The target is PTS lactose/cellobiose transporter subunit IIA from Coriobacteriales.

Target sequence: MAGQLGDKPLTEQEVTELCYQIISSVGTAKSLYIDSISKAQNYHFDEAQQLVKEGDEAFIKGRNAHLQLLAHNAKGQNIPINLLLIHAEDQLSDTETVRTLADKFIDVYRRLHQMEV

Starting binder sequence: SDDELKKKLKDLAERLTEKAANGEELTDDDFDEVKRIARKIFAENGMDGEDNEEVKTFDDYLKNVKKNYKKQGPKYLAIKFKMAALGVRLSTQ

Backbone model:
């Protein structure tokens, strides 16, 4: 896995492609996490958990792209800071926050459901 | 706990970013504290050997940031520390 980074610096196009991969994959994950909350709101907890699992699977590509950027910086490439990189990293962090909130909302709806039964 | 350490790392990264934004020079101790907390998080997740590839990558990343941040604009540390803290969290999920 580390060998896929190679010894050569990433090109500007490759950095851009990694940024878009982050944005696309975490955007998909975020949508799935939000959908999971909607399912839990209607007490469809098995569907909610399945959507979280699908979101986690989509998130993997963004996680891997981020770690590739970090590894190239570790090898001495000083990847420039630009608005696309900032946006990609912000979306990654935002999706992580939404993932955490999805767990909390699902727990709240489980407790509400138990109180109604 | 793991969640407490991850929050502590995020808070430290933000504090050091603000220190640098205010014109203060970061010290060796500042970078050593980031490394120490990250190493604890890695260790709690079973990544406690010096030969662990993710730990080596994190250490080298911080070394590169420390080497270069003074030549960069004020937002460099904000982004690089954010990427570092995210990297620790993503490696230990």
């Amino acid at each position: 896995m580390a060998g896929q980074l190679g010894d050569k610096p990433l090109t500007e196009q490759e950095v851009t492609e990694l940024c878009y991969q982050i944005i696309s994959s975490v955007g998909t994950a975020k949508s799935l996490y939000i959908d999971s909350i909607s399912k839990a709101q209607n007490y469809h907890f098995d569907e909610a958990q399945q959507l979280v699992k699908e979101g986690d699977e989509a998130f993997i590509k963004g996680r891997n792209a981020h770690l590739q950027l970090l590894a190239h910086n570790a090898k001495g490439q000083n990847i420039p800071i630009n608005l696309l990189l900032i946006h990609a990293e912000d979306q990654l962090s935002d999706t992580e926050t939404v993932r955490t909130l999805a767990d909390k909302f699902i727990d709240v709806y489980r407790r509400l459901h138990q109180m109604e039964v | 706990s793991d969640d407490e350490l991850k929050k502590k790392l995020k808070d430290l990264a933000e504090r050091l970013t603000e220190k640098a934004a205010n014109g203060e020079e970061l010290t060796d101790d500042d970078f050593d504290e980031v490394k120490r907390i990250a190493r604890k998080i890695f260790a709690e997740n079973g990544m406690d050997g010096e030969d662990n590839e993710e730990v080596k990558t994190f250490d080298d990343y911080l070394k590169n940031v420390k080497k270069n941040y003074k030549k960069q604009g004020p937002k460099y540390l904000a982004i690089k520390f954010k990427m570092a803290a995210l990297g620790v969290r993503l490696s230990t999920q």

All structures and binding outcomes here are computed predictions, not measurements.

## Mutant 1

In the binder's third helix, Thr57 touches target Ala71 and Asn64 hydrogen-bonds to the backbone of target Asn73. In its fourth, Arg89 forms a salt bridge with target Glu96. What would you expect from Thr57Ser, Asn64Gly and Arg89Ser together?

Result: Expect much weaker binding, with no reliable bound structure. Shortening these side chains probably costs packing and charge pairing, but their separate effects are unknown. We keep the starting design.

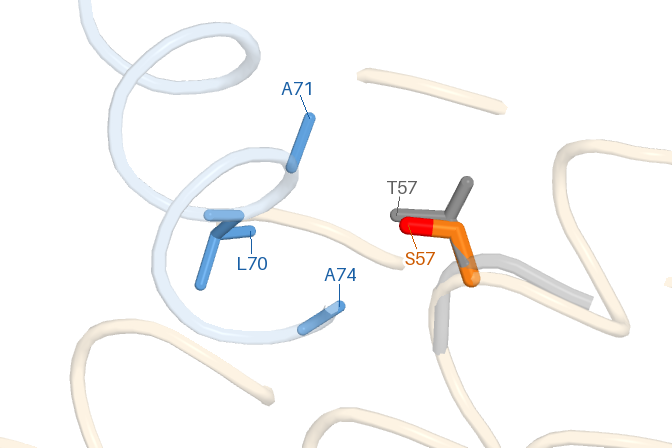
Thr57Ser near target Leu70, Ala71 and Ala74, with the old side chain gray, the new one orange and the target blue. Dashes in these pictures mark polar contacts in a single prediction; the text counts only contacts that most of the models share.

## Mutant 2

Now take binder Asn64 alone, with its bond to the target's Asn73 backbone. What's the verdict on Asn64Ser?

Result: Neutral, with predicted binding about unchanged. Serine also hydrogen-bonds to target Asn73, apparently an adequate substitute. Asn64 stays.

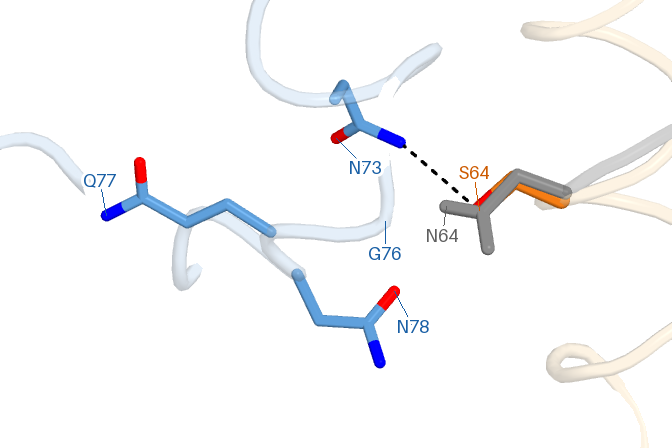
Asn64Ser near target Asn73, Gly76, Gln77 and Asn78.

## Mutant 3

Binder Glu53 has no lasting target contact. In the fourth helix, Ile79 rests against target Ile81 and Ile86, and Leu86 against target His66 and Leu92. With Glu53Lys, Ile79Arg and Leu86Pro, would binding remain the same?

Result: No, it is predicted to decrease, and the binder's placement becomes uncertain. A charge among hydrophobic residues and a proline in a helix are both plausible causes. We keep none of these mutations.

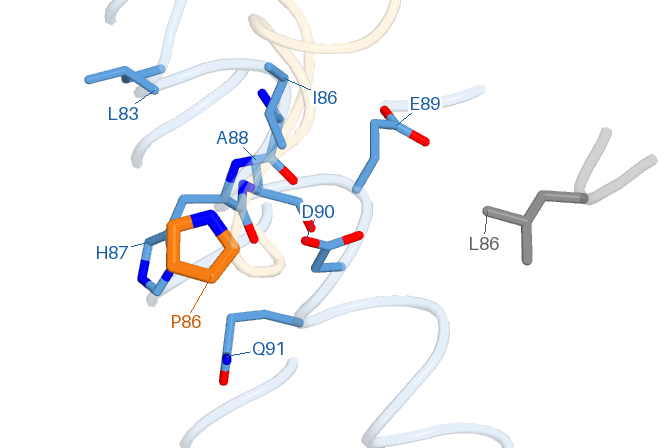
Leu86Pro laid onto the earlier design's pose, near target Ile86, Glu89 and Asp90.

## Mutant 4

Binder Tyr61, in the third helix, lies against target Leu70, Asn73 and Ala74. Does the Tyr61Leu mutant bind more tightly or more loosely?

Result: More loosely, by prediction. Leucine touches the same residues, but neighboring contacts shift, and the binder loses hydrogen bonds from Tyr76 to target Asn78 and from Lys80 to the target's Ile79 backbone. The broad ring may help seat the binder, so Tyr61 stays.

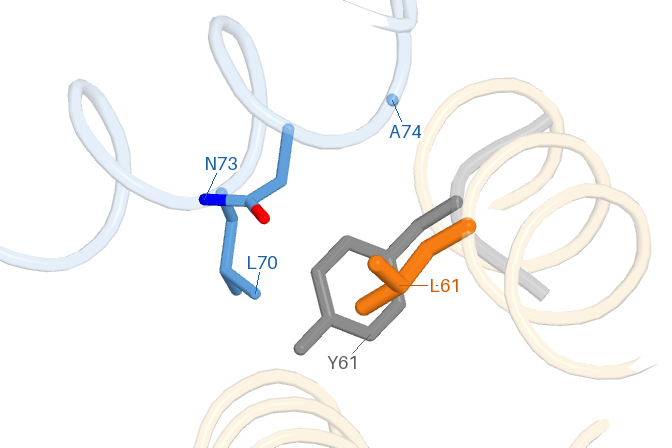
Tyr61Leu against target Leu70, Asn73 and Ala74.

## Mutant 5

Return to binder Thr57, which touches target Ala71. Does Thr57Ile make the binder stickier?

Result: Yes, it is predicted to be stickier. Isoleucine reaches target Leu67 and Leu70 as well as Ala71, and trading a hydroxyl for more hydrocarbon likely suits this nonpolar patch. Binder Glu54 and Met83 also gain packing, while Tyr76 loses its bond to target Asn78. This becomes the best design so far.

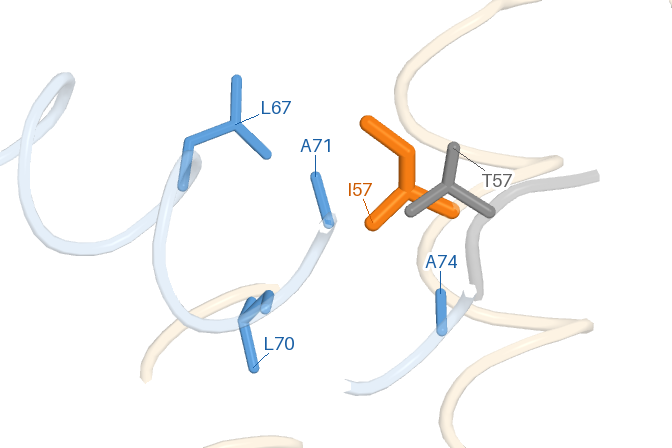
Thr57Ile beside target Leu67, Leu70, Ala71 and Ala74.

## Mutant 6

Binder Ile79 sits against target Ile81 and Ile86. Is Ile79Phe a gain or a loss for binding?

Result: Seemingly neither; the prediction is a wash. The ring additionally reaches target Leu85 and Glu89, but binder Lys80 stops touching target Ile81, which may offset the gain. Ile79 stays.

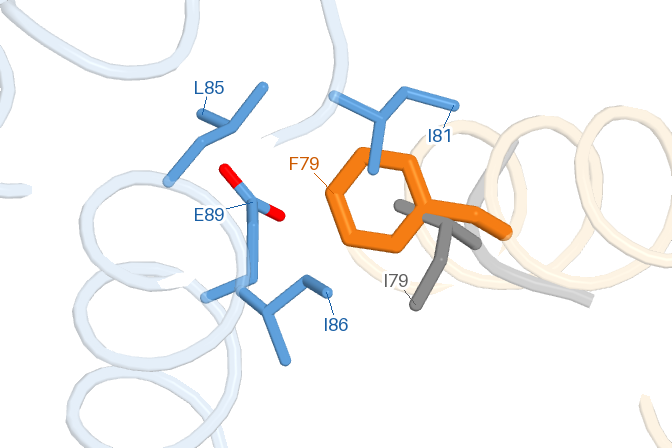
Ile79Phe among target Ile81, Leu85, Ile86 and Glu89.

## Mutant 7

Binder Asp60 touches target Ala74, Ile79 meets the target isoleucines, and Met83 lies against target Leu70 and Glu89. What would you expect from Asp60Leu, Ile79Tyr and Met83Glu?

Result: Expect weaker binding. Leu60 still touches target Ala74 and Tyr79 adds a hydrogen bond to target Glu89, but the new Glu83 puts a negative charge beside that same glutamate. Repulsion is a likely cause, though not tested alone. We discard this mutant.

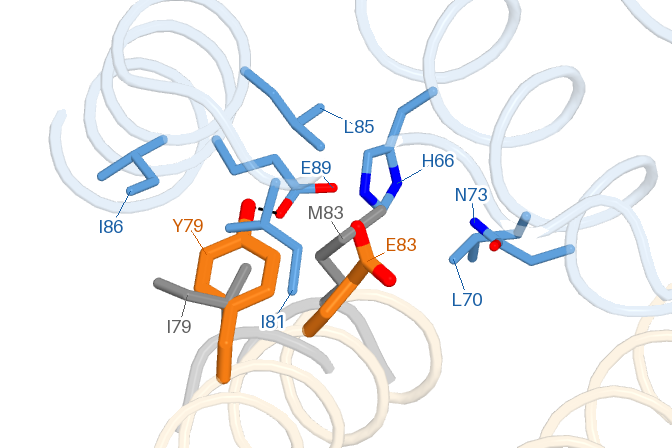
Met83Glu and Ile79Tyr near target Leu70, Ile81, Ile86 and Glu89.

## Mutant 8

Binder Gly87, in the fourth helix, only grazes target His66 and Leu70. What's the verdict on Gly87Gln?

Result: Favorable: predicted binding improves. Glutamine hydrogen-bonds to target His66 and nestles against His66, Leu67 and Leu70. It probably fills space that glycine leaves empty while giving the histidine a polar partner. Gln87 joins Ile57 in the best design so far.

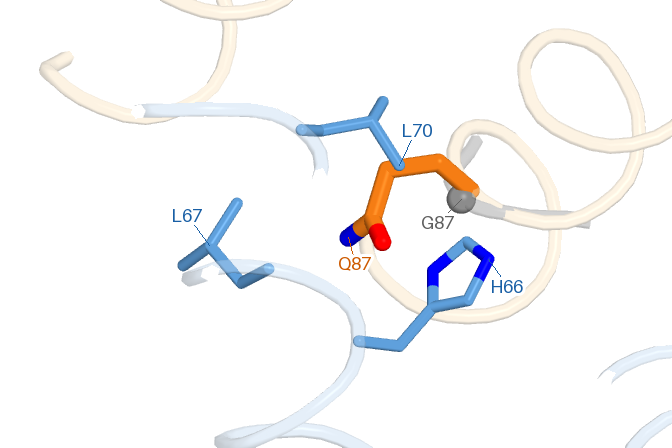
Gly87Gln beside target His66, Leu67 and Leu70.

## Mutant 9

Binder Asn52 lies in a loop, without a persistent target contact. If Asn52Asp were the only difference from the best design so far, would binding remain the same?

Result: Yes, predicted binding is about the same. Binder Ile57 picks up target Leu5, but the aspartate finds no partner, so its charge probably matters little. Asn52 stays.

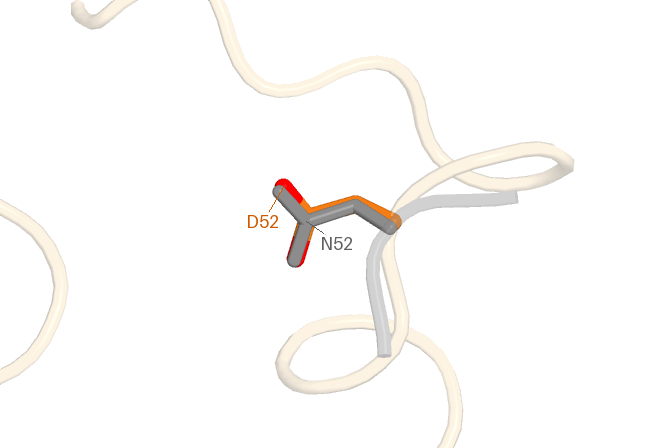
Asn52Asp, with no target residue close enough to draw.

## Mutant 10

Binder Asn64 bonds to target Asn73, Asn68 brushes target Asn78, and Met83 contacts target Leu70 and Glu89. With Asn64Ser, Asn68Tyr and Met83Phe, is binding tighter or looser?

Result: Far looser, by prediction, and no dependable complex emerges. Asn64Ser was neutral earlier, so suspicion falls on the rings; a rigid phenylalanine may not fit where flexible methionine does. Neither ring is tested alone, and we keep nothing.

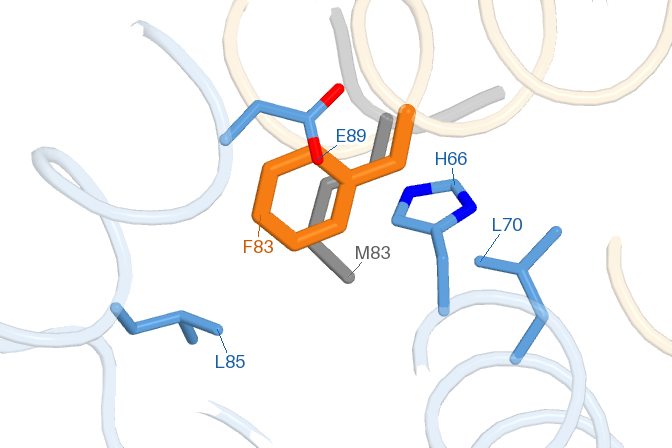
Met83Phe near target His66, Leu70, Leu85 and Glu89.

## Mutant 11

Binder Asn68, in the third helix, makes only glancing contact with target Asn78. Does Asn68Gln make the binder stickier?

Result: No, it is predicted to be about equally sticky. The longer amide holds no contact, suggesting there is little to lose here. Asn68 stays.

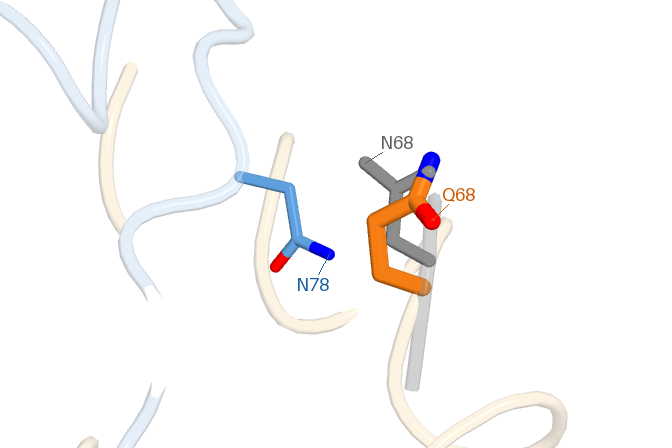
Asn68Gln near target Asn78.

## Mutant 12

Binder Gln87 hydrogen-bonds to target His66 and also contacts target Leu67 and Leu70. Is Gln87Ala a gain or a loss?

Result: A large predicted loss. Alanine retains only target Leu70. Because alanine favors helices, glutamine's advantage probably comes from its reach and hydrogen bond, beyond simply replacing a flexible glycine. Gln87 stays.

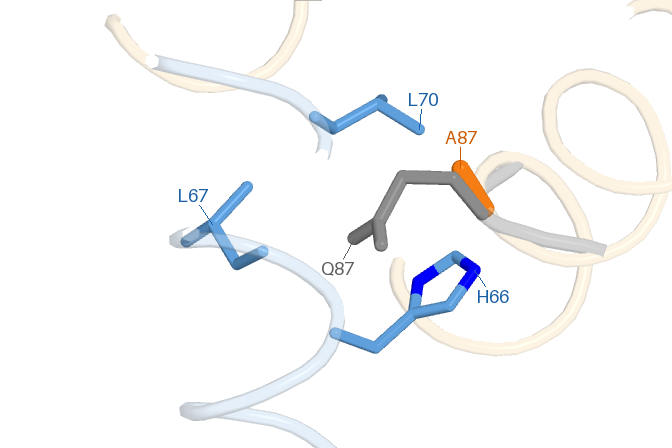
Gln87Ala beside target His66, Leu67 and Leu70.

## Mutant 13

Binder Asp60, in the third helix, leans on target Ala74. What would you expect from Asp60Thr?

Result: Expect weaker binding. Threonine touches the same alanine, so the contacts do not explain the drop. Asp60 stays.

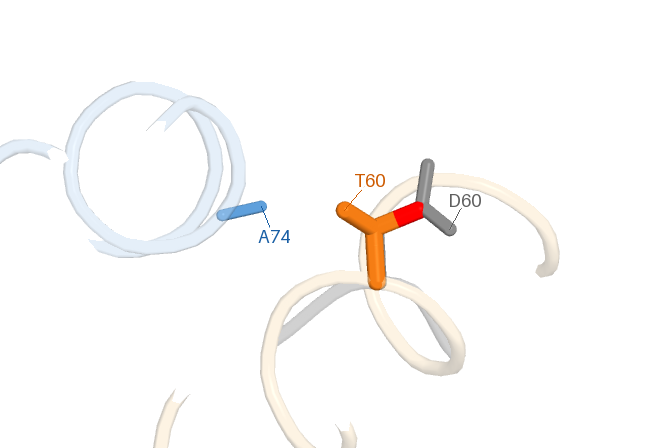
Asp60Thr beside target Ala74.

## Mutant 14

Binder Ile57 covers target Leu67, Leu70 and Ala71. What's the verdict on Ile57Pro?

Result: Very unfavorable, with much weaker predicted binding and no trustworthy placement. Proline lacks both isoleucine's reach and a backbone hydrogen-bond donor, so it likely uncovers the patch and distorts the third helix. Ile57 stays.

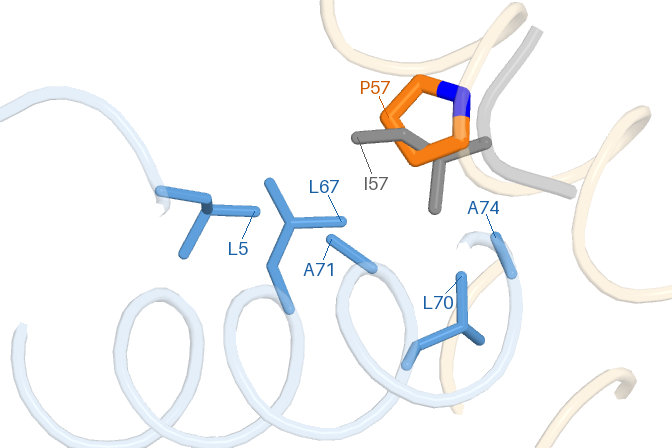
Ile57Pro near target Leu67, Leu70 and Ala71.

## Mutant 15

Consider binder Gln87 again, against target His66, Leu67 and Leu70. With the similarly shaped glutamate of Gln87Glu, would binding remain the same?

Result: No, it is predicted to decrease. Glutamate keeps the bond to target His66 and gains a salt bridge with target Arg63, but lets go of Leu67. Stripping water from a charge beside leucines may cost more than the bridge returns. Gln87 stays.

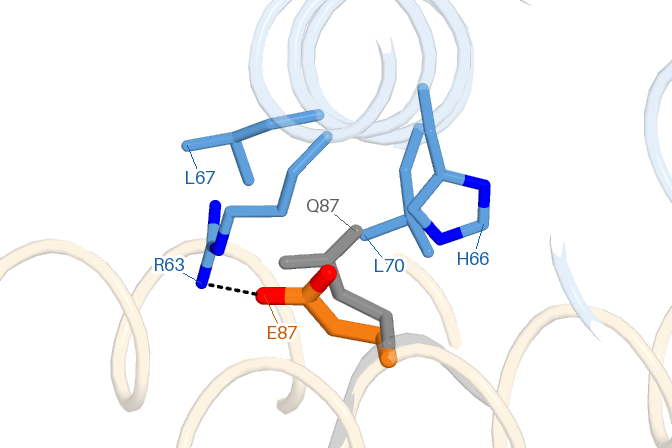
Gln87Glu among target Arg63, His66, Leu67 and Leu70.

## Mutant 16

Binder Lys80, in the fourth helix, hydrogen-bonds to the target's Asn73 and Ile79 backbone, and touches its Ile81. Does Lys80Leu bind more tightly or more loosely?

Result: Neither; it is predicted to bind about as well. Leucine loses those bonds and only skims target Ile81. New contacts, from binder Gln72 to target Asn78 and binder Tyr76 to target Ile81, may compensate. Lys80 stays.

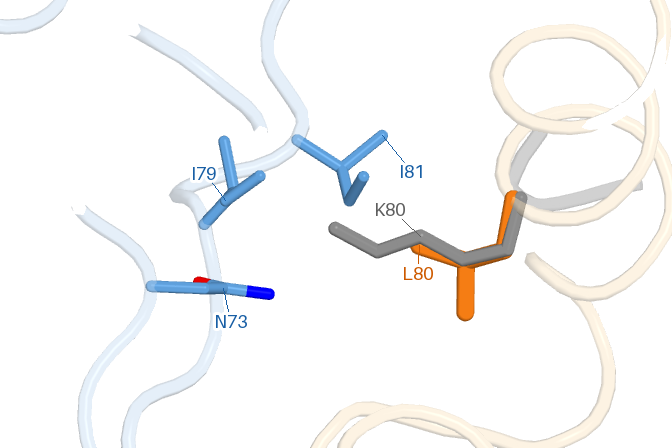
Lys80Leu near target Asn73, Ile79 and Ile81.

## Mutant 17

Binder Asn64 and Lys80 both bond to target Asn73, while Met83 meets target Leu70 and Glu89. Do Asn64Asp, Lys80Glu and Met83Ala make the binder stickier?

Result: No, it is predicted to be far less sticky, with no convincing bound arrangement. Added negative charge may be unwelcome near the target's acidic residues, and alanine probably leaves a gap. We cannot separate these effects, and we drop the mutant.

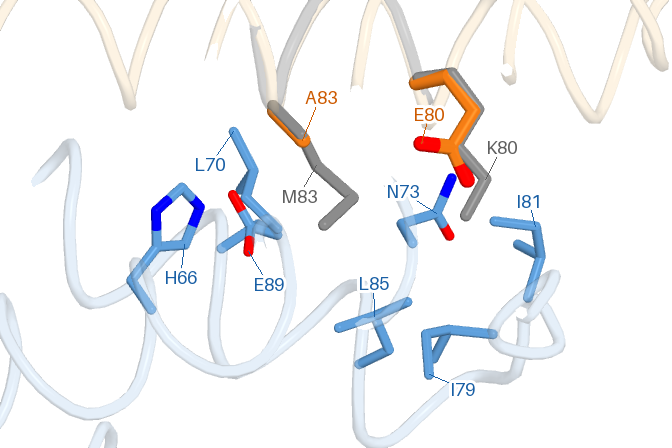
Met83Ala and Lys80Glu laid onto the earlier design's pose, near target Leu70, Asn73, Ile81 and Glu89.

## Mutant 18

Binder Asn64 bonds to target Asn73, Ala84 has no regular target contact, and Leu86 touches target Leu92. Are Asn64Tyr, Ala84Gly and Leu86Ile together a gain or a loss?

Result: A predicted gain. Tyr64 rests on target Gly76 in a loop, Ile86 contacts target His66, Glu89 and Leu92, and Gly84 stays out of contact. The new packing may outweigh what binder Gln87 and Arg89 lose against target His66 and Glu96, but no single mutation can take the credit. All three carry forward.

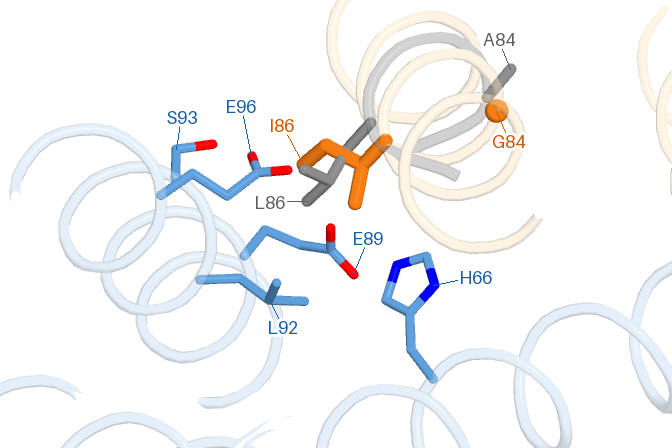
Leu86Ile and Ala84Gly near target His66, Glu89 and Leu92.

## The final design

The best design overall carries Thr57Ile, Asn64Tyr, Ala84Gly, Leu86Ile and Gly87Gln. It is predicted to bind far better than the starting design, with a confidently modeled interface.

Final sequence: SDDELKKKLKDLAERLTEKAANGEELTDDDFDEVKRIARKIFAENGMDGEDNEEVKIFDDYLKYVKKNYKKQGPKYLAIKFKMGAIQVRLSTQ

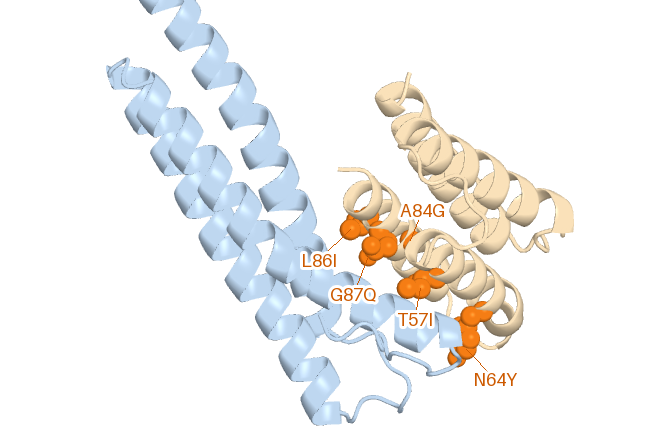
The final complex, target pale blue and binder pale orange, with side chains that differ from the start as orange spheres.

## What does this target want?

The predictions favor covering the target's Leu67, Leu70 and Ala71 with a branched hydrophobic side chain at binder position 57, with an aromatic ring at 61 alongside. At binder 87, they favor a long, neutral side chain that can hydrogen-bond to target His66.

In the final model, binder Ile79, Met83, Ile86 and Leu90 supply further nonpolar contact, and salt bridges link binder Lys82 and Arg89 to target Asp90 and Glu96. These roles rest mainly on the structure; of these positions only 79 is varied alone, and it tolerates phenylalanine. Binder Tyr64, Gly84 and Ile86 are supported only as a set, while positions 52, 68 and 80 accept the single substitutions tried.

The predictions argue against proline in the contacting helices, alanine or glutamate at binder 87, leucine at 61 and threonine at 60. Every mutant replacing binder Met83 fares worse, although always alongside other mutations, so they also counsel caution there, especially with a negative charge beside target Glu89.